# Side-chain chemistry of a minibinder against an archaeal dihydrofolate reductase

A surface that mixes exposed hydrocarbon with charged and polar groups poses a chemical problem: a binder must cover the greasy parts while replacing the water stripped from the polar ones. The site studied here, on dihydrofolate reductase from an unclassified Candidatus Micrarchaeota organism, was of this kind, with leucine and isoleucine lying among lysine, arginine and acidic residues. The binder was an 86-residue protein with three helices.

Target sequence: MIILIACVAANRVIGRDGDQPIYLEKDLQRFRALTRGKPVIMGRKTFEAISAKIGGPLPKRPNIVVTHQAKYKRKDVIVCHSVPEALEKAKELGTEVFVIGGQQLFEAALPLADRLELTEVHKDLDGDTYFPVFDSKKWHELVREVNEEGGIDFDFVTYERIR

Starting binder sequence: GDDEEEVLRAYRRLIKLLAKHRKAKRKAAKDPSDDNVAAVAALEAAVEAAIAEFRRKLYEFYRKHGKDKKGRKFALKMFSPLYLIE

Predicted structure:
């Protein structure tokens, strides 16, 4: 099962200057709960942003980094050079596989994804990276959990691909 | 201020222990002797204790300063590495 997980603003922003455009404690807790112990696939820029915060890969889960750079190497991660390669590797490591960003990786993985785990923030945010537009006719909403934190309204939403 | 620095100190200590833990895991992967396996376990316990201390300092800061816009912004930014590590 291929799952995209993202925090998405009302204007579809997912990032600003290599970082999250907004910090929501409940969203951070949800990310941890969903991905811990499971393979995570990310682009090089996303990995470098995480590594800048915590000195290396996300603990307690396999980290797979996708890059076009043939000689890219980092300790404690699996480096792949295409999304299909990364998905094959991730499936060897777990039954649920999470794509965690950024924009290019979401764009490439969306056609292959089975489920979307989105935090839909009810506010336009400034940013430079976006979650891809997806066809609402191909996805149905399974669950929507309404939330508020610090004056910000947001929902945890699960979409499943219509077969 | 001083309260922000207490949080940052706990954060930096945690990052340092994580680096040691990753290194110990690589060493044990190459040579799974009893000593190397025990070192991984000891560092894992130290990392968990450092996570708990960082969480405690961050929540104390958030409780004390979270009503102030700047204090809330600092705290929420620091929750990111906490939940990425846990």
């Amino acid at each position: 099962m291929i799952i995209l997980i993202a925090c998405v603003a009302a204007n579809r922003v997912i990032g600003r200057d290599g970082d999250q455009p907004i910090y929501l404690e409940k969203d951070l807790q949800r990310f941890r709960a969903l991905t811990r112990g499971k393979p995570v696939i990310m682009g090089r820029k996303t990995f470098e942003a995480i590594s800048a915060k915590i000195g290396g890969p996300l603990p307690k889960r396999p980290n797979i980094v996708v890059t076009h750079q043939a000689k890219y190497k980092r300790k404690d991660v699996i480096v792949c050079h295409s999304v299909p390669e990364a998905l094959e590797k991730a499936k060897e490591l777990g039954t649920e596989v999470f794509v965690i960003g950024g924009q290019q990786l979401f764009e490439a993985a969306l056609p292959l994804a089975d489920r979307l785990e989105l935090t839909e923030v009810h506010k336009d945010l400034d940013g430079d990276t976006y979650f891809p537009v997806f066809d609402s006719k191909k996805w149905h909403e399974l669950v929507r959990e309404v939330n508020e934190e610090g004056g910000i309204d947001f929902d945890f939403v699960t979409y499943e691909r219509i077969r | 201020g001083d309260d922000e620095e207490e949080v940052l100190r706990a954060y930096r200590r945690l990052i340092k222990l994580l680096a040691k833990h990753r290194k110990a895991k690589r060493k044990a992967a190459k040579d799974p002797s009893d000593d190397n396996v025990a070192a991984v376990a000891a560092l894992e316990a130290a990392v968990e204790a450092a996570i708990a201390e960082f969480r405690r300092k961050l929540y104390e800061f958030y409780r004390k300063h979270g009503k102030d816009k700047k204090g809330r912004k600092f705290a929420l930014k620091m929750f990111s590495p906490l939940y990425l590590i846990e």

All structures and binding effects were computed, and experiments would be needed to confirm them. Each trial introduced mutations into the binder and was compared with the template, the best design up to that point.

## The flanks of the interface and helix 3

Trial 1 changed arginine 26 to glutamate in helix 1 and leucine 76 to tyrosine in helix 3. Arg26 had formed a salt bridge with the target's Asp76 while lying against its like-charged Lys75; Leu76 had only grazed the target's Tyr23, Glu25, Leu28 and Glu149. The pair was predicted to weaken binding greatly. No reliable bound arrangement emerged, so repulsion between the new glutamate and the target's Asp76 was only a possible cause.

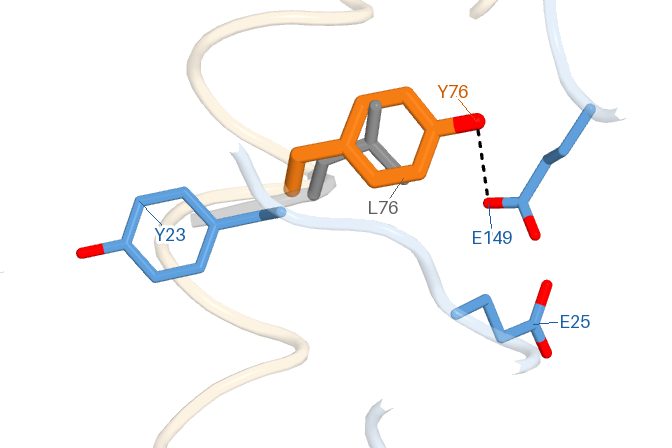
Leucine 76 to tyrosine near the target's Tyr23, Glu25 and Glu149, with the old side chain gray, the new one orange and target residues blue. Here and below, any dashes link polar atoms that lie close in one sampled model; the text counts only contacts that most of the models share.

Trial 2 converted serine 80 to asparagine in helix 3, where the serine had hydrogen-bonded to the target's Lys53 and rested against Tyr23 and Leu28. Predicted binding weakened. Asn80 kept those contacts and added a hydrogen bond to the target's Gln20, but the binder's Lys77, Phe79 and Leu84 lost contact with Tyr23, Glu25 and Phe31, respectively. The short amide may have unsettled the surrounding helix.

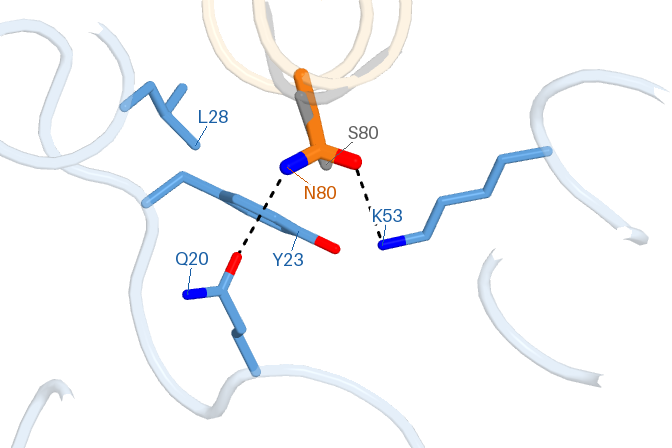
Serine 80 to asparagine among the target's Gln20, Tyr23, Leu28 and Lys53.

In trial 3, the loosely engaged leucine 76 was changed to glutamine on its own. This was predicted to leave binding essentially unchanged, and the starting design remained the template. Gln76 merely brushed the target's Tyr23, suggesting that the leucine's hydrophobic surface had contributed little.

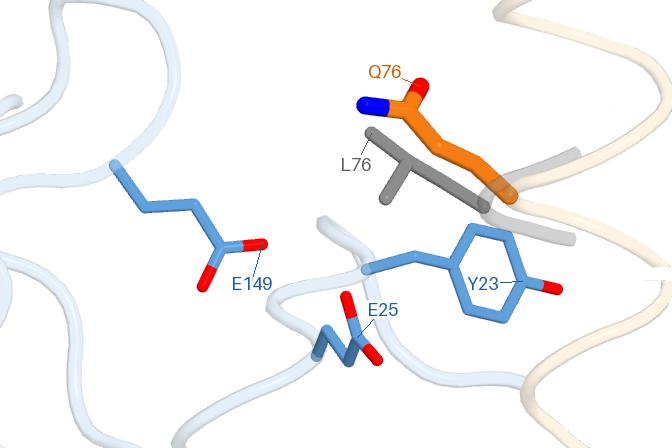
Leucine 76 to glutamine near the target's Tyr23, Glu25 and Glu149.

## The C-terminal end and its neighbours

Trial 4 shortened glutamate 86 to aspartate. This terminal residue had lain against the target's Arg32, forming a salt bridge with it and a backbone hydrogen bond to Arg36. The mutation was predicted to strengthen binding, and the variant became the template. Asp86 retained these interactions, while the binder's Leu84 gained contact with Lys53 and its Tyr83 let go of Glu25. A shorter side chain may have seated the terminus better, although the contacts offered no clear explanation.

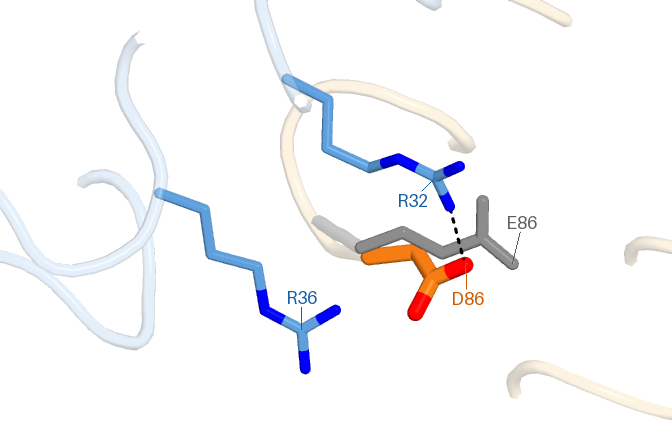
Glutamate 86 to aspartate beside the target's Arg32 and Arg36.

Trial 5 mutated leucine 84 to phenylalanine in helix 3. The leucine had nestled among the target's Phe31, Lys53, Ile54 and Leu58. A large weakening of binding was predicted. The ring reached Ile50 but lost Phe31, and the binder's Tyr83 and Phe79 came away from Gln29 and Glu25, respectively. The pocket probably could not accept a larger, flat side chain without displacing the helix.

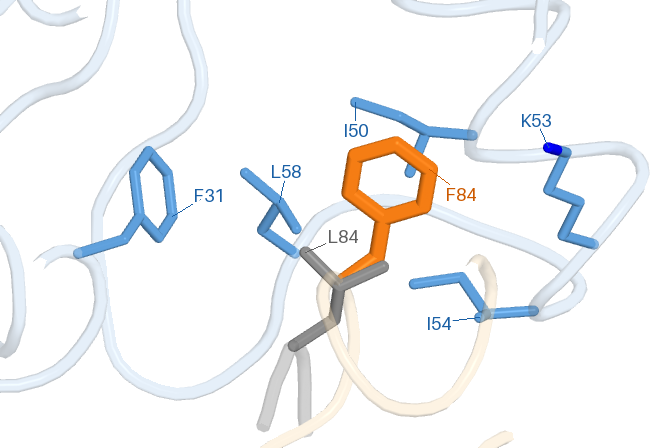
Leucine 84 to phenylalanine among the target's Phe31, Ile50, Lys53, Ile54 and Leu58.

Trial 6 combined arginine 22 to asparagine in helix 1 with tyrosine 83 to phenylalanine in helix 3. Arg22 had hydrogen-bonded to the target backbone at Ile54, Gly55 and Pro57; Tyr83 had touched Leu28, Gln29 and Arg32 and hydrogen-bonded to Gln29. Together they were predicted to weaken binding sharply. Asn22 scarcely reached the target's loop, and Phe83, lacking a hydroxyl, lay against Glu25, Leu28 and Gln29 without the hydrogen bond. Either loss could have been responsible.

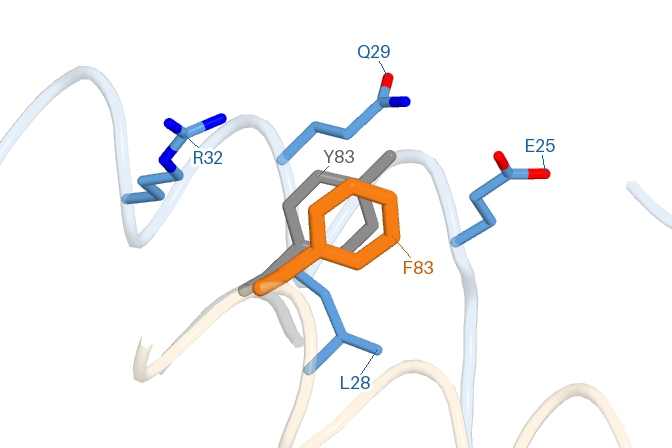
Tyrosine 83 to phenylalanine against the target's Glu25, Leu28, Gln29 and Arg32.

Trial 7 changed isoleucine 85 to alanine and aspartate 86 to glutamine. Ile85 had rested on the target's Ile54, and Asp86 had engaged Arg32 and Arg36. Binding was predicted to strengthen, so both mutations passed into the template. Ala85 made only glancing contact, while Gln86 hydrogen-bonded to Arg32 and made a backbone hydrogen bond to Arg61. The binder's Tyr83 also regained its hydrogen bond to Glu25. A trimmed, neutral pair may have let the terminus settle more favorably, but their contributions were not separated.

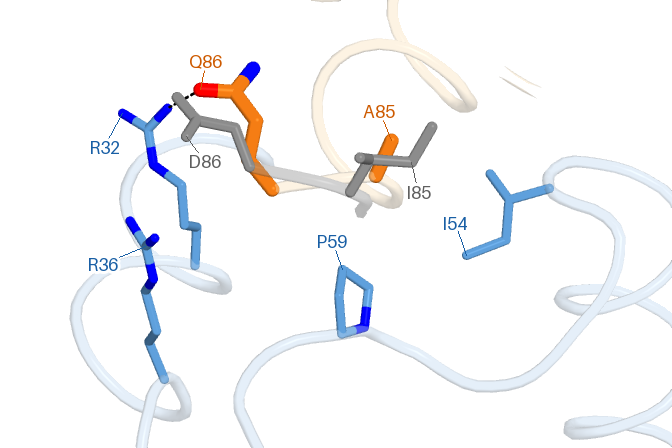
Isoleucine 85 to alanine and aspartate 86 to glutamine near the target's Arg32, Arg36, Ile54 and Pro59.

Trial 8 paired leucine 76 to glutamine with glutamine 86 to glutamate. In this template, Leu76 lay against the target's Tyr23 and Gln86 engaged Arg32 and Arg61. The combination was predicted to weaken binding. Gln76 drew back from Tyr23, while Glu86 formed a salt bridge with Arg32 but lost the bond to Arg61. Since the mutation at 76 had made little difference in trial 3, the glutamate was the likelier cause.

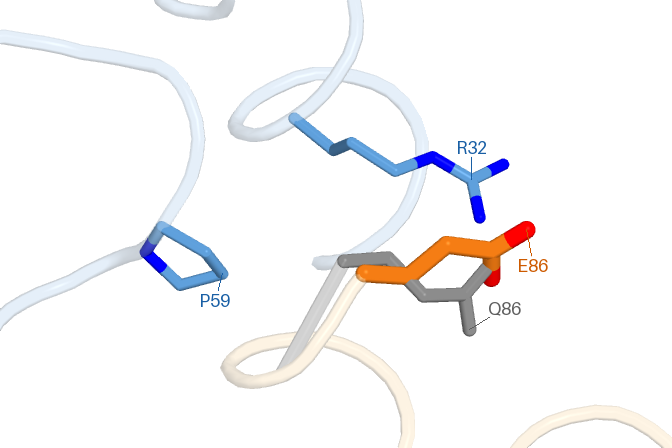
Glutamine 86 to glutamate near the target's Arg32 and Pro59.

## Helix 1 and the periphery

Trial 9 introduced isoleucine 15 to leucine and lysine 20 to glutamine, both in helix 1. Ile15 had touched the target's Ile54, whereas Lys20 had no lasting partner. Predicted binding scarcely moved, and neither mutation was kept. Leu15 preserved the contact and Gln20 stayed clear of the target, suggesting that either branched aliphatic shape suited position 15.

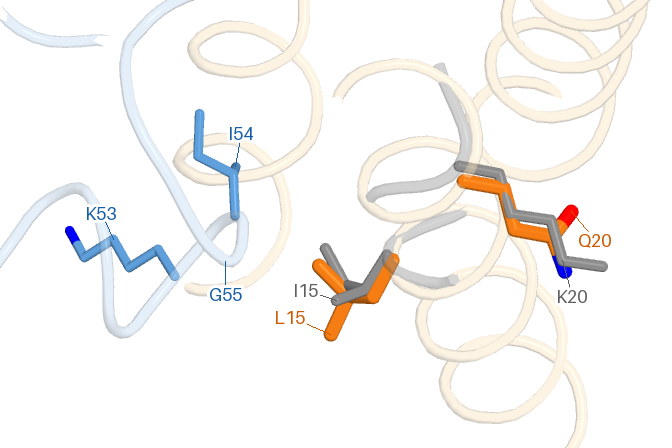
Isoleucine 15 to leucine and lysine 20 to glutamine, shown with the target's Lys53, Ile54 and Gly55.

Trial 10 applied arginine 26 to glutamate and leucine 76 to tyrosine to the current template, in which they touched the target's Asp76 and Tyr23, respectively. As in trial 1, binding was predicted to weaken greatly. Tyr76 still lay against Tyr23, but Glu26 had no stable partner, and the binder's Arg22 lost its contact with Gly56 and hydrogen bond to Pro57. This pointed toward the charge reversal, though neither mutation was tested alone.

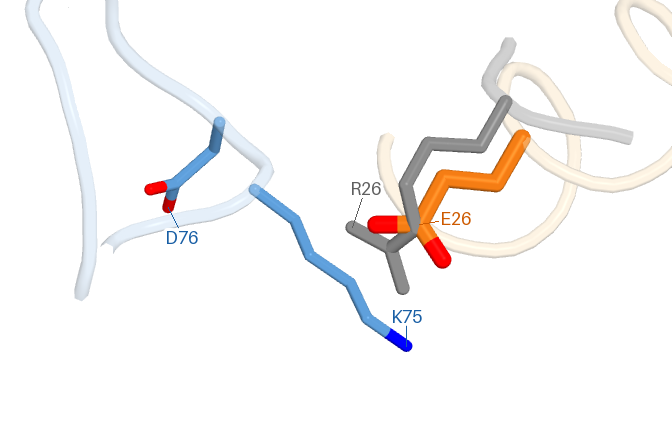
Arginine 26 to glutamate near the target's Lys75 and Asp76.

Trial 11 changed arginine 72 to tyrosine and leucine 76 to glutamine in helix 3. Only the leucine had consistently touched the target, at Tyr23. No appreciable change in binding was predicted, and the template stood. Tyr72 found no partner and Gln76 only skimmed Tyr23, so both positions appeared peripheral.

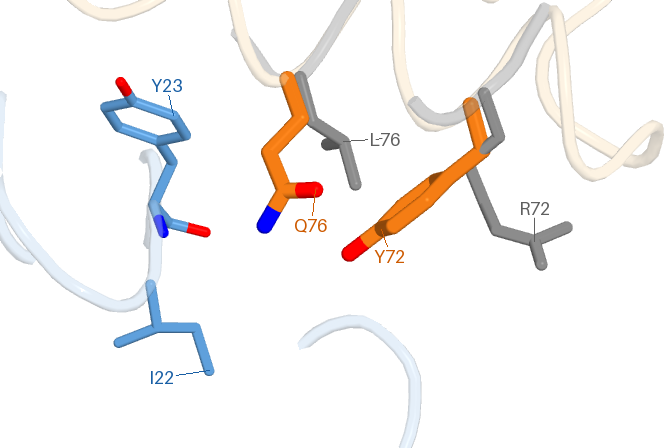
Arginine 72 to tyrosine and leucine 76 to glutamine, shown with the target's Ile22 and Tyr23.

## Helices 2 and 3 and the terminus

Trial 12 combined glutamate 44 to glycine in helix 2 with glutamine 86 to glutamate. Glu44 had grazed the target's Lys60, and Gln86 had bonded to Arg32 and Arg61. The pair was predicted to weaken binding. Gly44 lost its marginal contact, while Glu86 formed the Arg32 salt bridge and this time kept the Arg61 bond. Losing that bond therefore could not explain both glutamate trials. The cost of desolvating a carboxylate might, although glycine could also have destabilized helix 2.

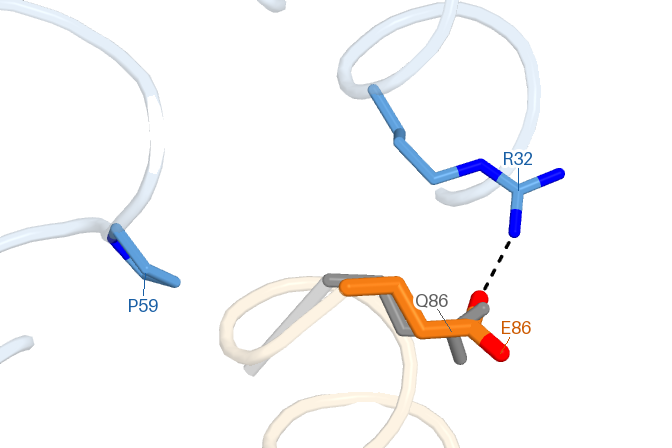
Glutamine 86 to glutamate beside the target's Arg32 and Pro59.

Trial 13 mutated glutamate 48 to glutamine in helix 2 and phenylalanine 79 to tyrosine in helix 3. Glu48 had brushed the target's Arg36 and Lys60, and Phe79 had rested on Glu25. Weaker binding was predicted. Gln48 disengaged, and Tyr79 stayed on Glu25 without gaining a hydrogen bond. Lost attraction to the basic residues or an unpaired hydroxyl could each have contributed.

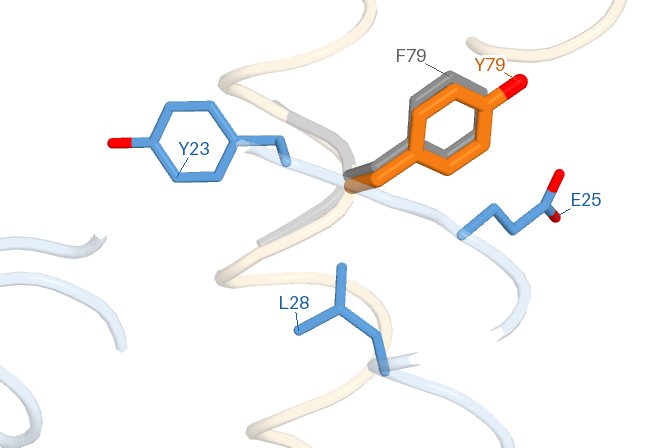
Phenylalanine 79 to tyrosine near the target's Tyr23, Glu25 and Leu28.

Trial 14 joined isoleucine 15 to leucine with serine 80 to glutamine. The old residues had touched the target's Ile54 and hydrogen-bonded to its Lys53, respectively. Predicted binding held about level, and the template was retained. Leu15 kept its contact, and Gln80 bonded to both Gln20 and Lys53 while touching Tyr23. Size alone thus seemed an unlikely explanation for trial 2; glutamine's flexibility may have placed its amide with less strain.

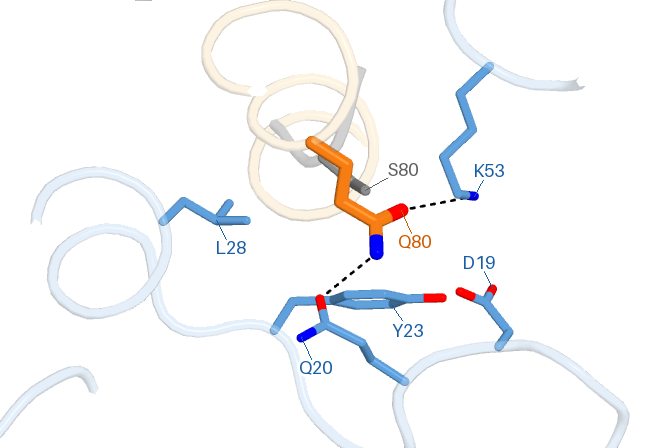
Serine 80 to glutamine among the target's Asp19, Gln20, Tyr23, Leu28 and Lys53.

Trial 15 tested serine 80 to asparagine on this template, where the serine lay against the target's Lys53 and hydrogen-bonded to it. The mutation was predicted to weaken binding severely. No trustworthy complex was obtained, leaving the cause unresolved, although the direction agreed with trial 2.

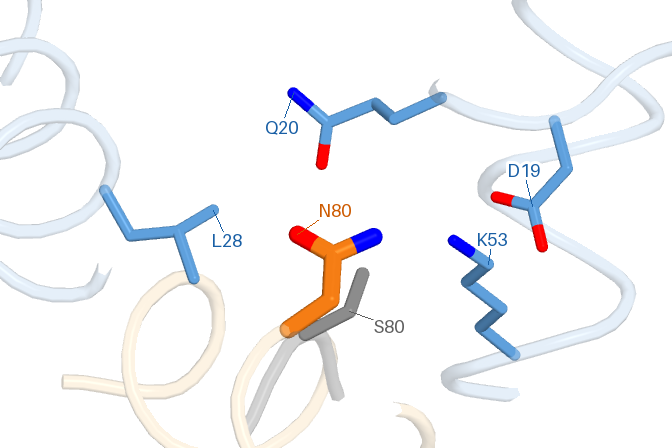
Serine 80 to asparagine, overlaid on the template's pose, with the target's Asp19, Gln20, Leu28 and Lys53.

Trial 16 combined isoleucine 15 to leucine with histidine 65 to alanine in helix 2. Ile15 had contacted the target's Ile54, while His65 had no persistent partner. Binding was predicted to stay much the same, and neither mutation was adopted. Leu15 again covered Ile54, and Ala65 remained outside the interface, which probably explained the tolerance.

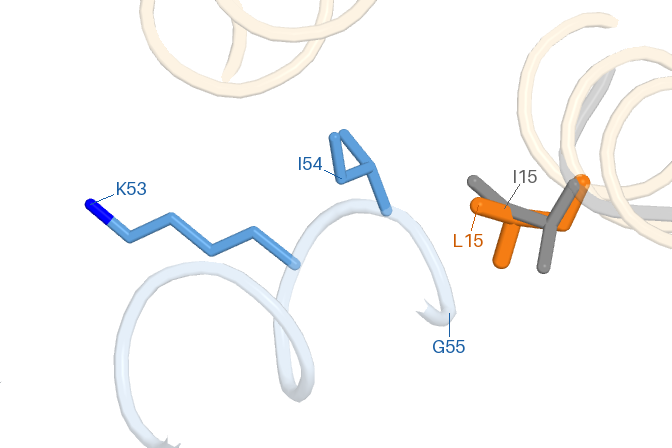
Isoleucine 15 to leucine near the target's Lys53, Ile54 and Gly55.

## The assembled interface

The best design came from trial 7 and differed from the start by isoleucine 85 to alanine and glutamate 86 to glutamine. Its interface was modelled with confidence, and it was predicted to bind far more strongly than the starting design.

Final binder sequence: GDDEEEVLRAYRRLIKLLAKHRKAKRKAAKDPSDDNVAAVAALEAAVEAAIAEFRRKLYEFYRKHGKDKKGRKFALKMFSPLYLAQ

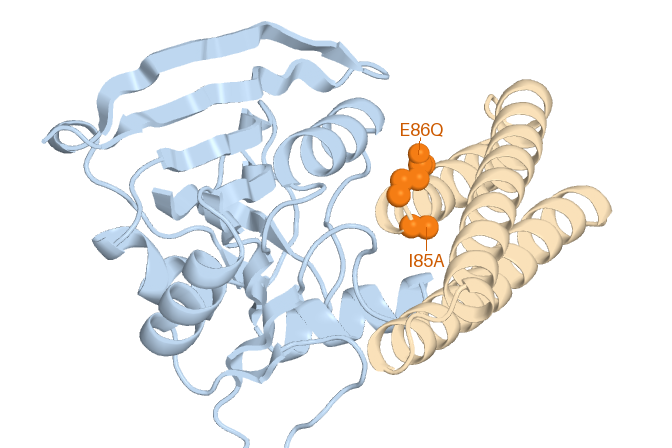
The final complex, with the target pale blue, the binder pale orange and side chains differing from the start as orange spheres.

The predictions favored a binder with leucine at 84 against the target's Ile54 and Leu58, and isoleucine or leucine at 15 on Ile54. Around this hydrophobic center, they favored long, positive side chains at 22 and 26, reaching the target's backbone around Gly55 and its Asp76, and tyrosine at 83, bonding to Glu25 and Gln29, although these were only tested in paired mutations. The binder's Tyr11 and Tyr59 also hydrogen-bonded to Lys53 and Glu25 but were never varied. Serine or glutamine suited position 80 beside the target's Lys53, and a small residue at 85 with a neutral amide at 86 suited the end facing Arg32.

The predictions argued against phenylalanine at 84, asparagine at 80, and glutamate at 26 together with tyrosine at 76. They also tended to disfavor glutamate at 86, despite its salt bridge to the target's Arg32.